# A nanobody against a DUF424 protein

The target is a DUF424 domain-containing protein from Methanomassiliicoccales; its sequence here may represent a single domain. The site consists mostly of β-strands, with adjoining loops and a little helix.

Target sequence: MSDIRVKVHRRGGDVLIAACDSDLVGRKLMEGELRLEVSDEFYGGDRGNEEMLLNRLAMATMANLVGVNVCRIAAEHDFIDRECVMTIEGVPHAQMVRY

Starting nanobody (VHH): EVQLVESGGGVVQPGGSLRLSCAASGFTSMSFVMYWYRQAAGIERELIAFILLNGRAHFVDSVKGRFTISRDNSENTMYLQMNSLRAEDTGLYYCAKLDIYFSGGFEVIWGQGTLVTVSS

Backbone model:
Amino acid sequence: MSDIRVKVHRRGGDVLIAACDSDLVGRKLMEGELRLEVSDEFYGGDRGNEEMLLNRLAMATMANLVGVNVCRIAAEHDFIDRECVMTIEGVPHAQMVRY
Amino acid sequence: EVQLVESGGGVVQPGGSLRLSCAASGFTSMSFVMYWYRQAAGIERELIAFILLNGRAHFVDSVKGRFTISRDNSENTMYLQMNSLRAEDTGLYYCAKLDIYFSGGFEVIWGQGTLVTVSS
């Protein structure tokens, strides 16, 4: 599956990539104390694929990732640590911050 | 509005310990990920550690094994325990959160910082 949404957010010197599996846009995920809204405003960017996601992550200072595909891609290419992936309603979520 | 307030900084001898607190005030709740940064004089702020909502923590190599981080979900507070402090740990320590639910963007919310001085 390569149908994902990728949005670039810029503020000052920071570049944040918000990316999710396309079918998750609009979802509100809740499990115990965990809350995650996959809002169209934050995640509803360009449709893309693995190559686009990797190119965006390479330029980013931060990233918010939601979904099986985006989290797997980021972990396979060492943008995130697999141990930093959490699930909410069975949906993987991770955040990347460059040191 | 939303504020993060650090406390617990002070002067300590090398090898000593300090415990910093980061409390969220206003109408906020702690974010999924909370961060600790530090800034030495003349240097850009550097990320040193972060903690996930479930309590998992990650550290940069320079503080690994010496610092621990925790959060209290009922008090909206995060802590940084600093042990075996060294002169190079001197600096202004900030907590931060990423606010990702702003319409059309994001914001990094910073505290004002708490000063840690490690000197003889």

All structures and outcomes are computed, and none has been confirmed by experiment. Numbering runs sequentially along each chain rather than by an antibody scheme. Each variant is made from, and compared with, the working design, meaning the best binder so far.

## The binding loops and their partners

The replacement p.Leu53Tyr alters a CDR2 leucine that rests against target Leu34. Carrying it, the binder forms a predicted interaction far stronger than that of the starting design, and the variant becomes the working design. Tyr53 keeps that contact, adds target Glu31 and Met86, and hydrogen-bonds to the target backbone at Glu31 and Glu33. A broad ring with a polar tip probably suits this mixture of nonpolar side chains and accessible loop backbone.

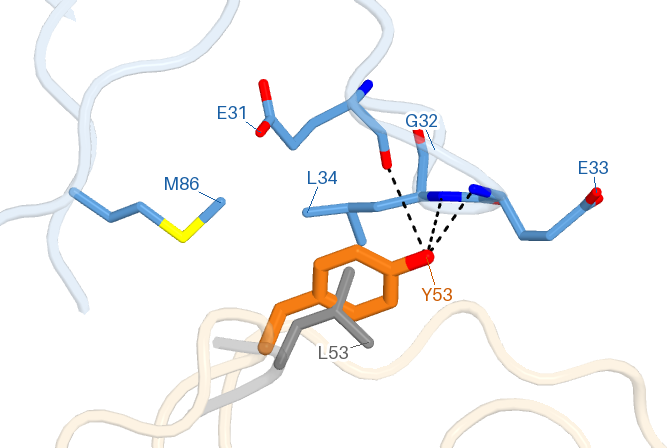
The p.Leu53Tyr site, with the old side chain gray, the new one orange, and target residues including Glu31, Glu33, Leu34 and Met86 blue. The close-ups each come from a single predicted structure, whose polar contacts are dashed; the text goes by what most predictions agree on, which may be fewer bonds.

In CDR3, p.Glu107Trp replaces a glutamate lying against target Arg11. With this change, predicted binding weakens. Tryptophan still meets Arg11, but the binder shifts and its Phe106 leaves target His9 and Arg10. Added bulk, or the loss of negative charge beside arginine, may be responsible.

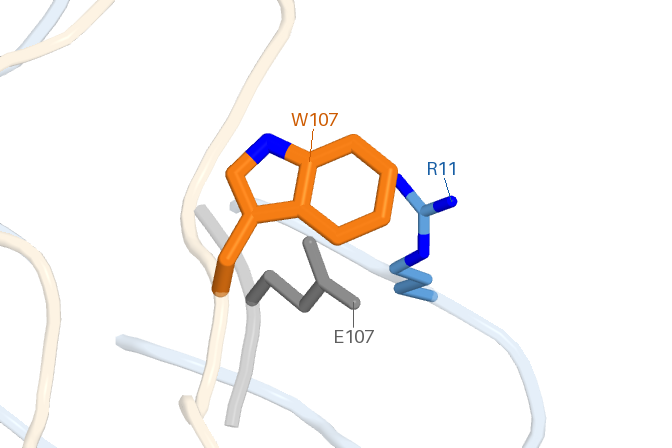
The replacement p.Glu107Trp beside target Arg11.

In CDR1, p.Val33Gln changes a valine that contacts target Gln95. The computed verdict is improved binding, and the replacement is kept. Gln33 preserves the contact and hydrogen-bonds to the Gln95 backbone, which valine's side chain cannot do. That bond is the likely benefit.

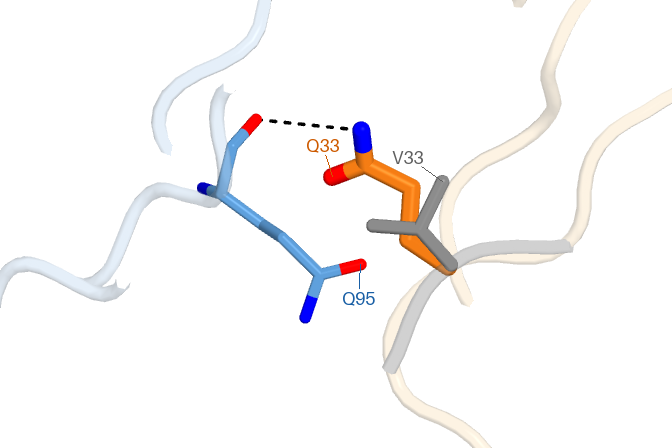
The replacement p.Val33Gln beside target Gln95.

The pair p.Leu52Met and p.Tyr101Phe changes a CDR2 leucine touching target Cys84 and Met86, and a CDR3 tyrosine grazing target Phe42. Carrying both, the binder forms a stronger modelled interaction, and both enter the working design. Met52 retains only Cys84, while Phe101 has no stable partner. Elsewhere, binder Met30 gains target Leu34, and binder Phe32 gains target Ala94 and Gln95. CDR1 may therefore sit better, though neither replacement can be credited alone.

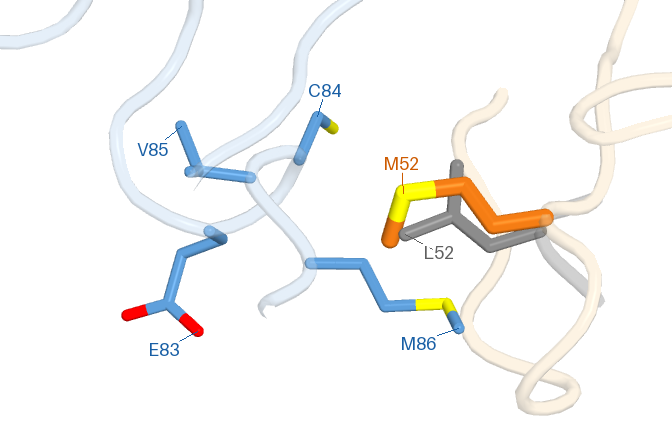
The replacement p.Leu52Met with target residues Glu83 through Met86.

## CDR2 and CDR3 across the strands and loops

The variant p.Phe50Leu with p.Leu98Met alters a CDR2 ring touching target Cys84 and a CDR3 leucine touching target Leu16 and Gln95. With these replacements, predicted binding weakens sharply. Leu50 only brushes target Tyr99, Met98 trades Gln95 for target Met62, and CDR1 loses contacts. Either change in shape could unsettle the packing.

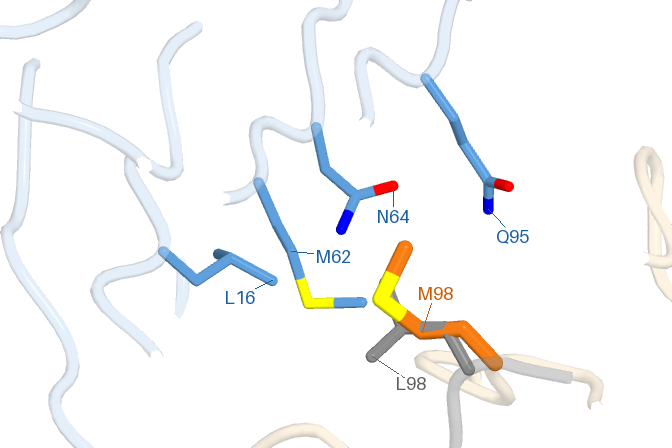
The replacement p.Leu98Met among target Leu16, Met62, Asn64 and Gln95.

In CDR3, p.Phe102Gly removes a ring that lies against target Glu37. The verdict is essentially unchanged predicted binding, and the working design keeps phenylalanine. Glycine scarcely reaches target Glu41, so the ring's contact appears to be dispensable.

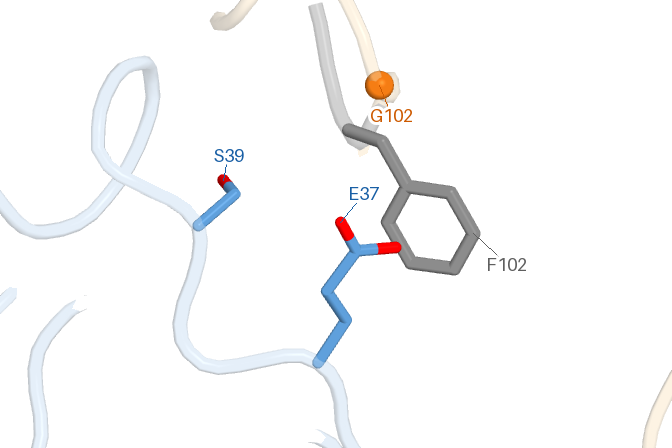
The replacement p.Phe102Gly near target Glu37 and Ser39.

The replacements p.Arg56Lys and p.Phe106Val come together. In CDR2, Arg56 forms a salt bridge and a backbone hydrogen bond with target Glu83. In CDR3, Phe106 nestles among target His9, Arg10, Arg11, Asp14, Leu16 and Met62, its backbone hydrogen-bonded to Arg11. Carrying the pair, the binder forms a far weaker predicted interaction. Lys56 keeps the salt bridge without the hydrogen bond, and Val106 merely grazes Arg11. Losing the ring's broad contact is a plausible cause, but the two effects cannot be separated here.

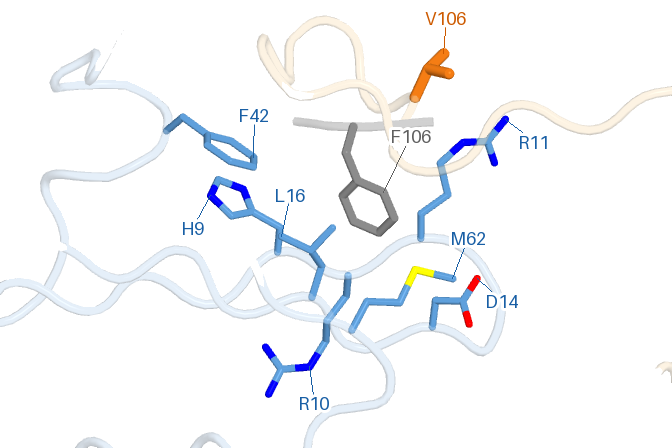
The replacement p.Phe106Val with target residues including His9, Arg11, Leu16 and Met62.

## The CDR1 rim

The replacement p.Ser31Phe enlarges a serine that lightly touches target Leu34. With it, modelled binding weakens greatly. The ring engages Leu34 no better, while binder Phe32 and Gln33 lose packing against target Gln95. The bulk seems to disturb its neighbours.

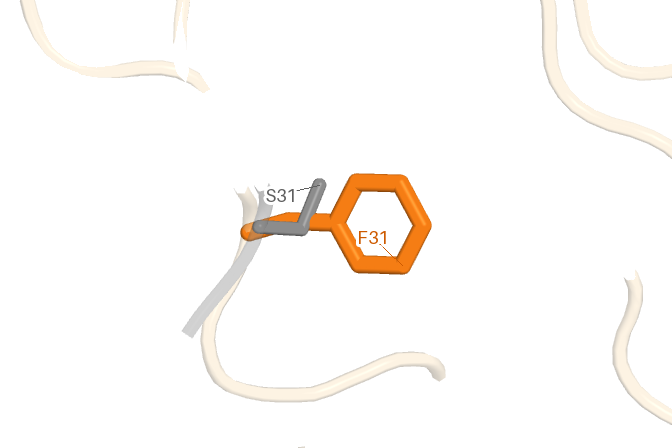
The replacement p.Ser31Phe, with no target residue near enough to draw.

Nearby, p.Ser29Phe changes a serine with no consistent target contact. The computed verdict is greatly reduced binding. The variant cannot be placed reliably on the target, so its contacts offer no explanation.

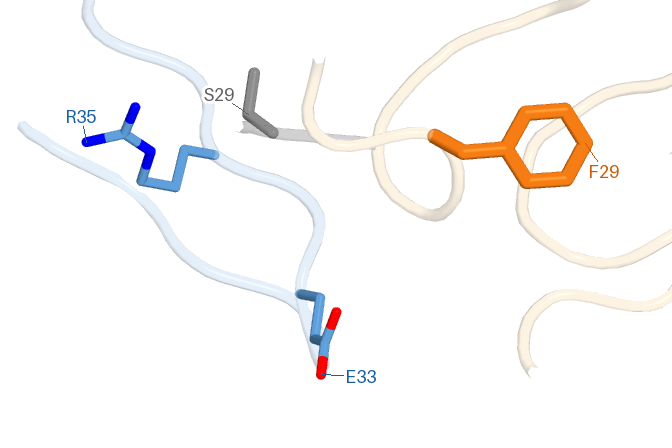
The p.Ser29Phe variant laid onto the working design's pose, near target Glu33 and Arg35.

The pair p.Ser29Trp and p.Asn54Met changes the same serine and a CDR2 asparagine resting on target Met86. Carrying both, the binder is expected to interact far more weakly. Trp29 skims target Glu33, Met54 has no lasting partner, and binder Met30 leaves target Glu33 and Leu34. Position 29 may tolerate large rings poorly, although the CDR2 change could also contribute.

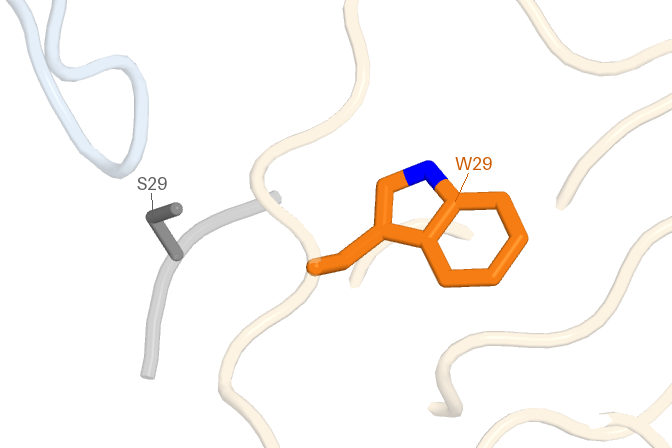
The replacement p.Ser29Trp, with the earlier binder laid onto the new pose and no target residue in drawing range.

## The CDR3 and CDR2 flanks

In CDR3, p.Gly104Asn adds a side chain where glycine just reaches target Glu41 and Phe42. With it, predicted binding weakens. Asn104 brushes target His9, and binder Ile100 loses target Asn64. The loop may depend on glycine's small size or backbone freedom.

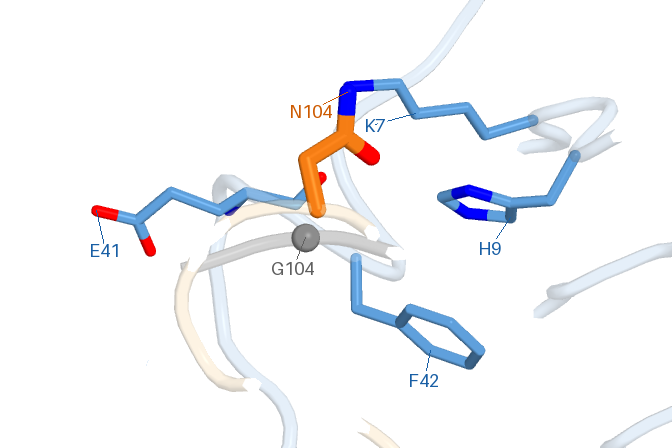
The replacement p.Gly104Asn near target Lys7, His9, Glu41 and Phe42.

In CDR2, p.Phe50Arg and p.Arg56Asn replace the ring on target Cys84 and the arginine bonded to target Glu83. The verdict is much reduced predicted binding. Arg50 makes only glancing contact with target Cys84, Gln95 and Val97, and the short, neutral Asn56 keeps neither bond to Glu83. Lost packing and lost charge pairing may both matter.

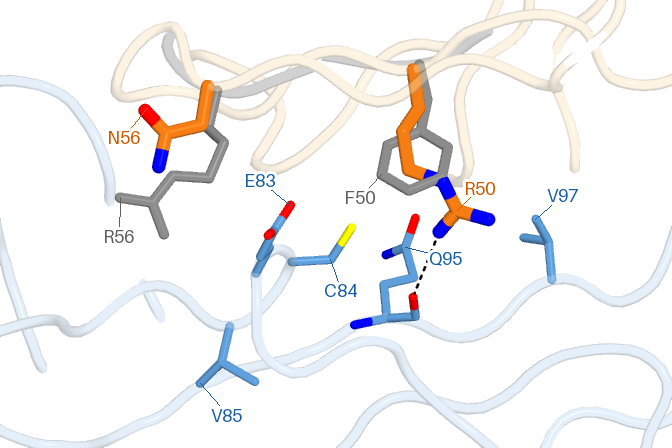
The replacements p.Phe50Arg and p.Arg56Asn with target Glu83, Cys84, Val85, Gln95 and Val97.

The single replacement p.Phe106Arg removes the ring lying across the target strands around Arg11 and Leu16. Carrying it, the binder forms a far weaker computed interaction. Arg106 hardly meets Arg11, and the binder shifts position. As with valine, aromatic packing is lost, which is the likely common cause; repulsion from target Arg10 and Arg11 may add to the cost.

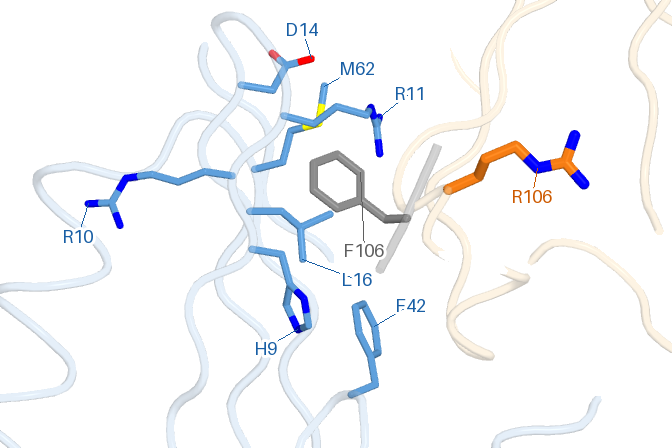
The replacement p.Phe106Arg with target residues including His9, Arg10, Arg11 and Leu16.

The pair p.Ile100His and p.Gly104Tyr alters a CDR3 isoleucine against target Phe42 and Asn64, and the glycine bordering target Glu41 and Phe42. With both, predicted binding falls steeply. His100 keeps Phe42 and hydrogen-bonds to Asn64, while Tyr104 only grazes Glu41. The new bond apparently cannot offset the loss of isoleucine's shape, glycine's freedom, or both.

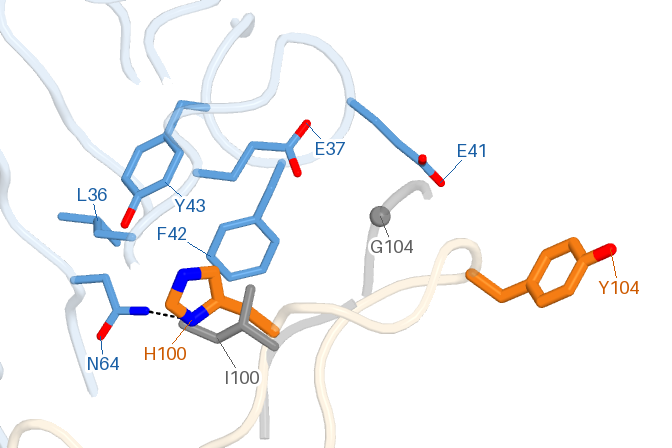
The replacements p.Ile100His and p.Gly104Tyr with target residues including Glu41, Phe42 and Asn64.

In the same loop, p.Ser103Asn changes a serine in marginal contact with target Glu41. The modelled verdict is about the same binding, and serine stays. Asparagine's contact is equally marginal, suggesting a tolerant position, even though binder Arg56 loses its salt bridge and binder Ile100 its contact with target Asn64.

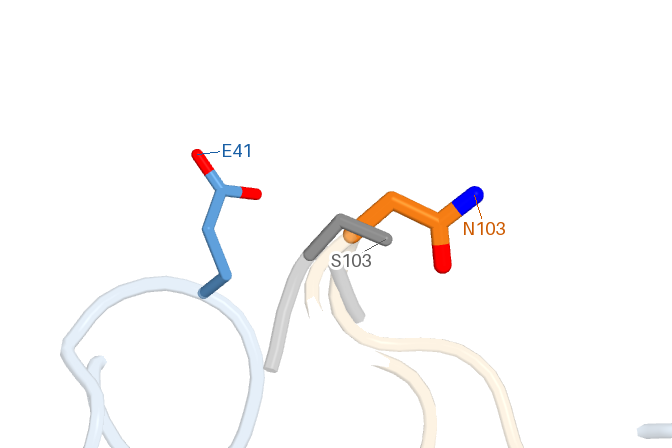
The replacement p.Ser103Asn beside target Glu41.

The replacement p.Ile100Leu moves a branch in the side chain that meets target Phe42 and Asn64. Carrying it, the binder forms a weaker predicted interaction. Leucine keeps both partners, though binder Met30 loses target Leu34. The local contacts do not explain the decline; isoleucine's branching may support the loop better.

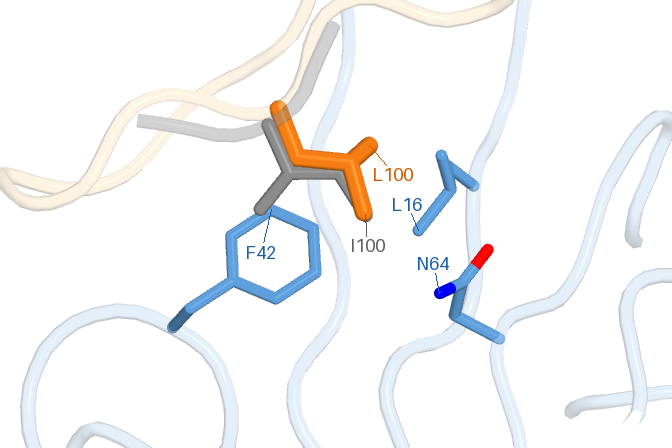
The replacement p.Ile100Leu among target Leu16, Phe42 and Asn64.

## The outer edge of CDR1

The replacement p.Thr28Ala trims a threonine with no regular target partner. With it, predicted binding holds roughly steady, and threonine is retained. Alanine only skims target Glu33, consistent with a peripheral position.

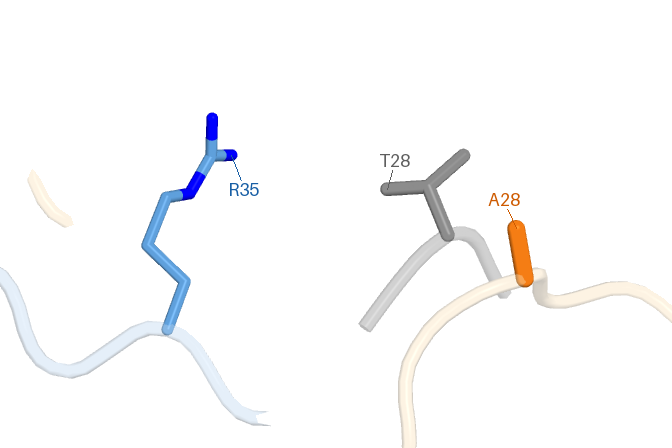
The replacement p.Thr28Ala near target Arg35.

## The interface as a whole

The best design carries p.Val33Gln, p.Leu52Met, p.Leu53Tyr and p.Tyr101Phe. Its interface is confidently modelled, and its predicted binding is far better than that of the start.

Final sequence: EVQLVESGGGVVQPGGSLRLSCAASGFTSMSFQMYWYRQAAGIERELIAFIMYNGRAHFVDSVKGRFTISRDNSENTMYLQMNSLRAEDTGLYYCAKLDIFFSGGFEVIWGQGTLVTVSS

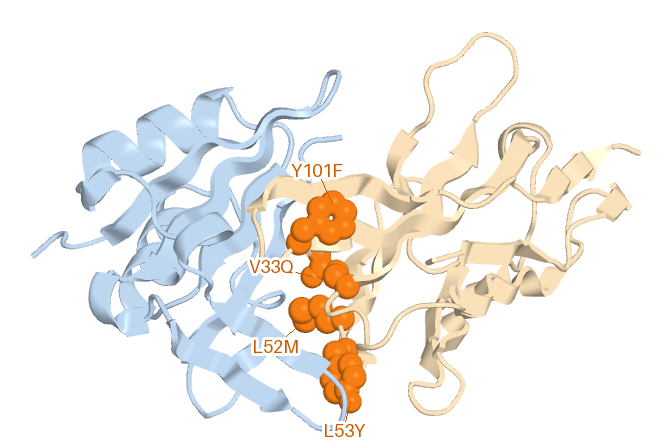
The final complex, with the target pale blue, the binder pale orange, and side chains that differ from the start as orange spheres.

The predictions favor two aromatic anchors on the binder: Tyr53, which packs and hydrogen-bonds at the target's Glu31–Leu34 loop, and Phe106, which covers the strands around target Arg11. They also favor a hydrogen-bonding Gln33 facing the backbone of target Gln95, isoleucine over leucine at 100, glycine at 104, and glutamate over tryptophan at 107. Support for nonpolar Phe50, Met52 and Leu98, and for Arg56 opposite target Glu83, comes only from paired replacements. Binder Phe32 and Tyr35 add aromatic contacts but are not varied.

Binder positions 28, 102 and 103 tolerate the changes tried. The predictions argue against large rings at 29 and 31, against a small or positively charged residue at 106, and against bulk that displaces existing contacts.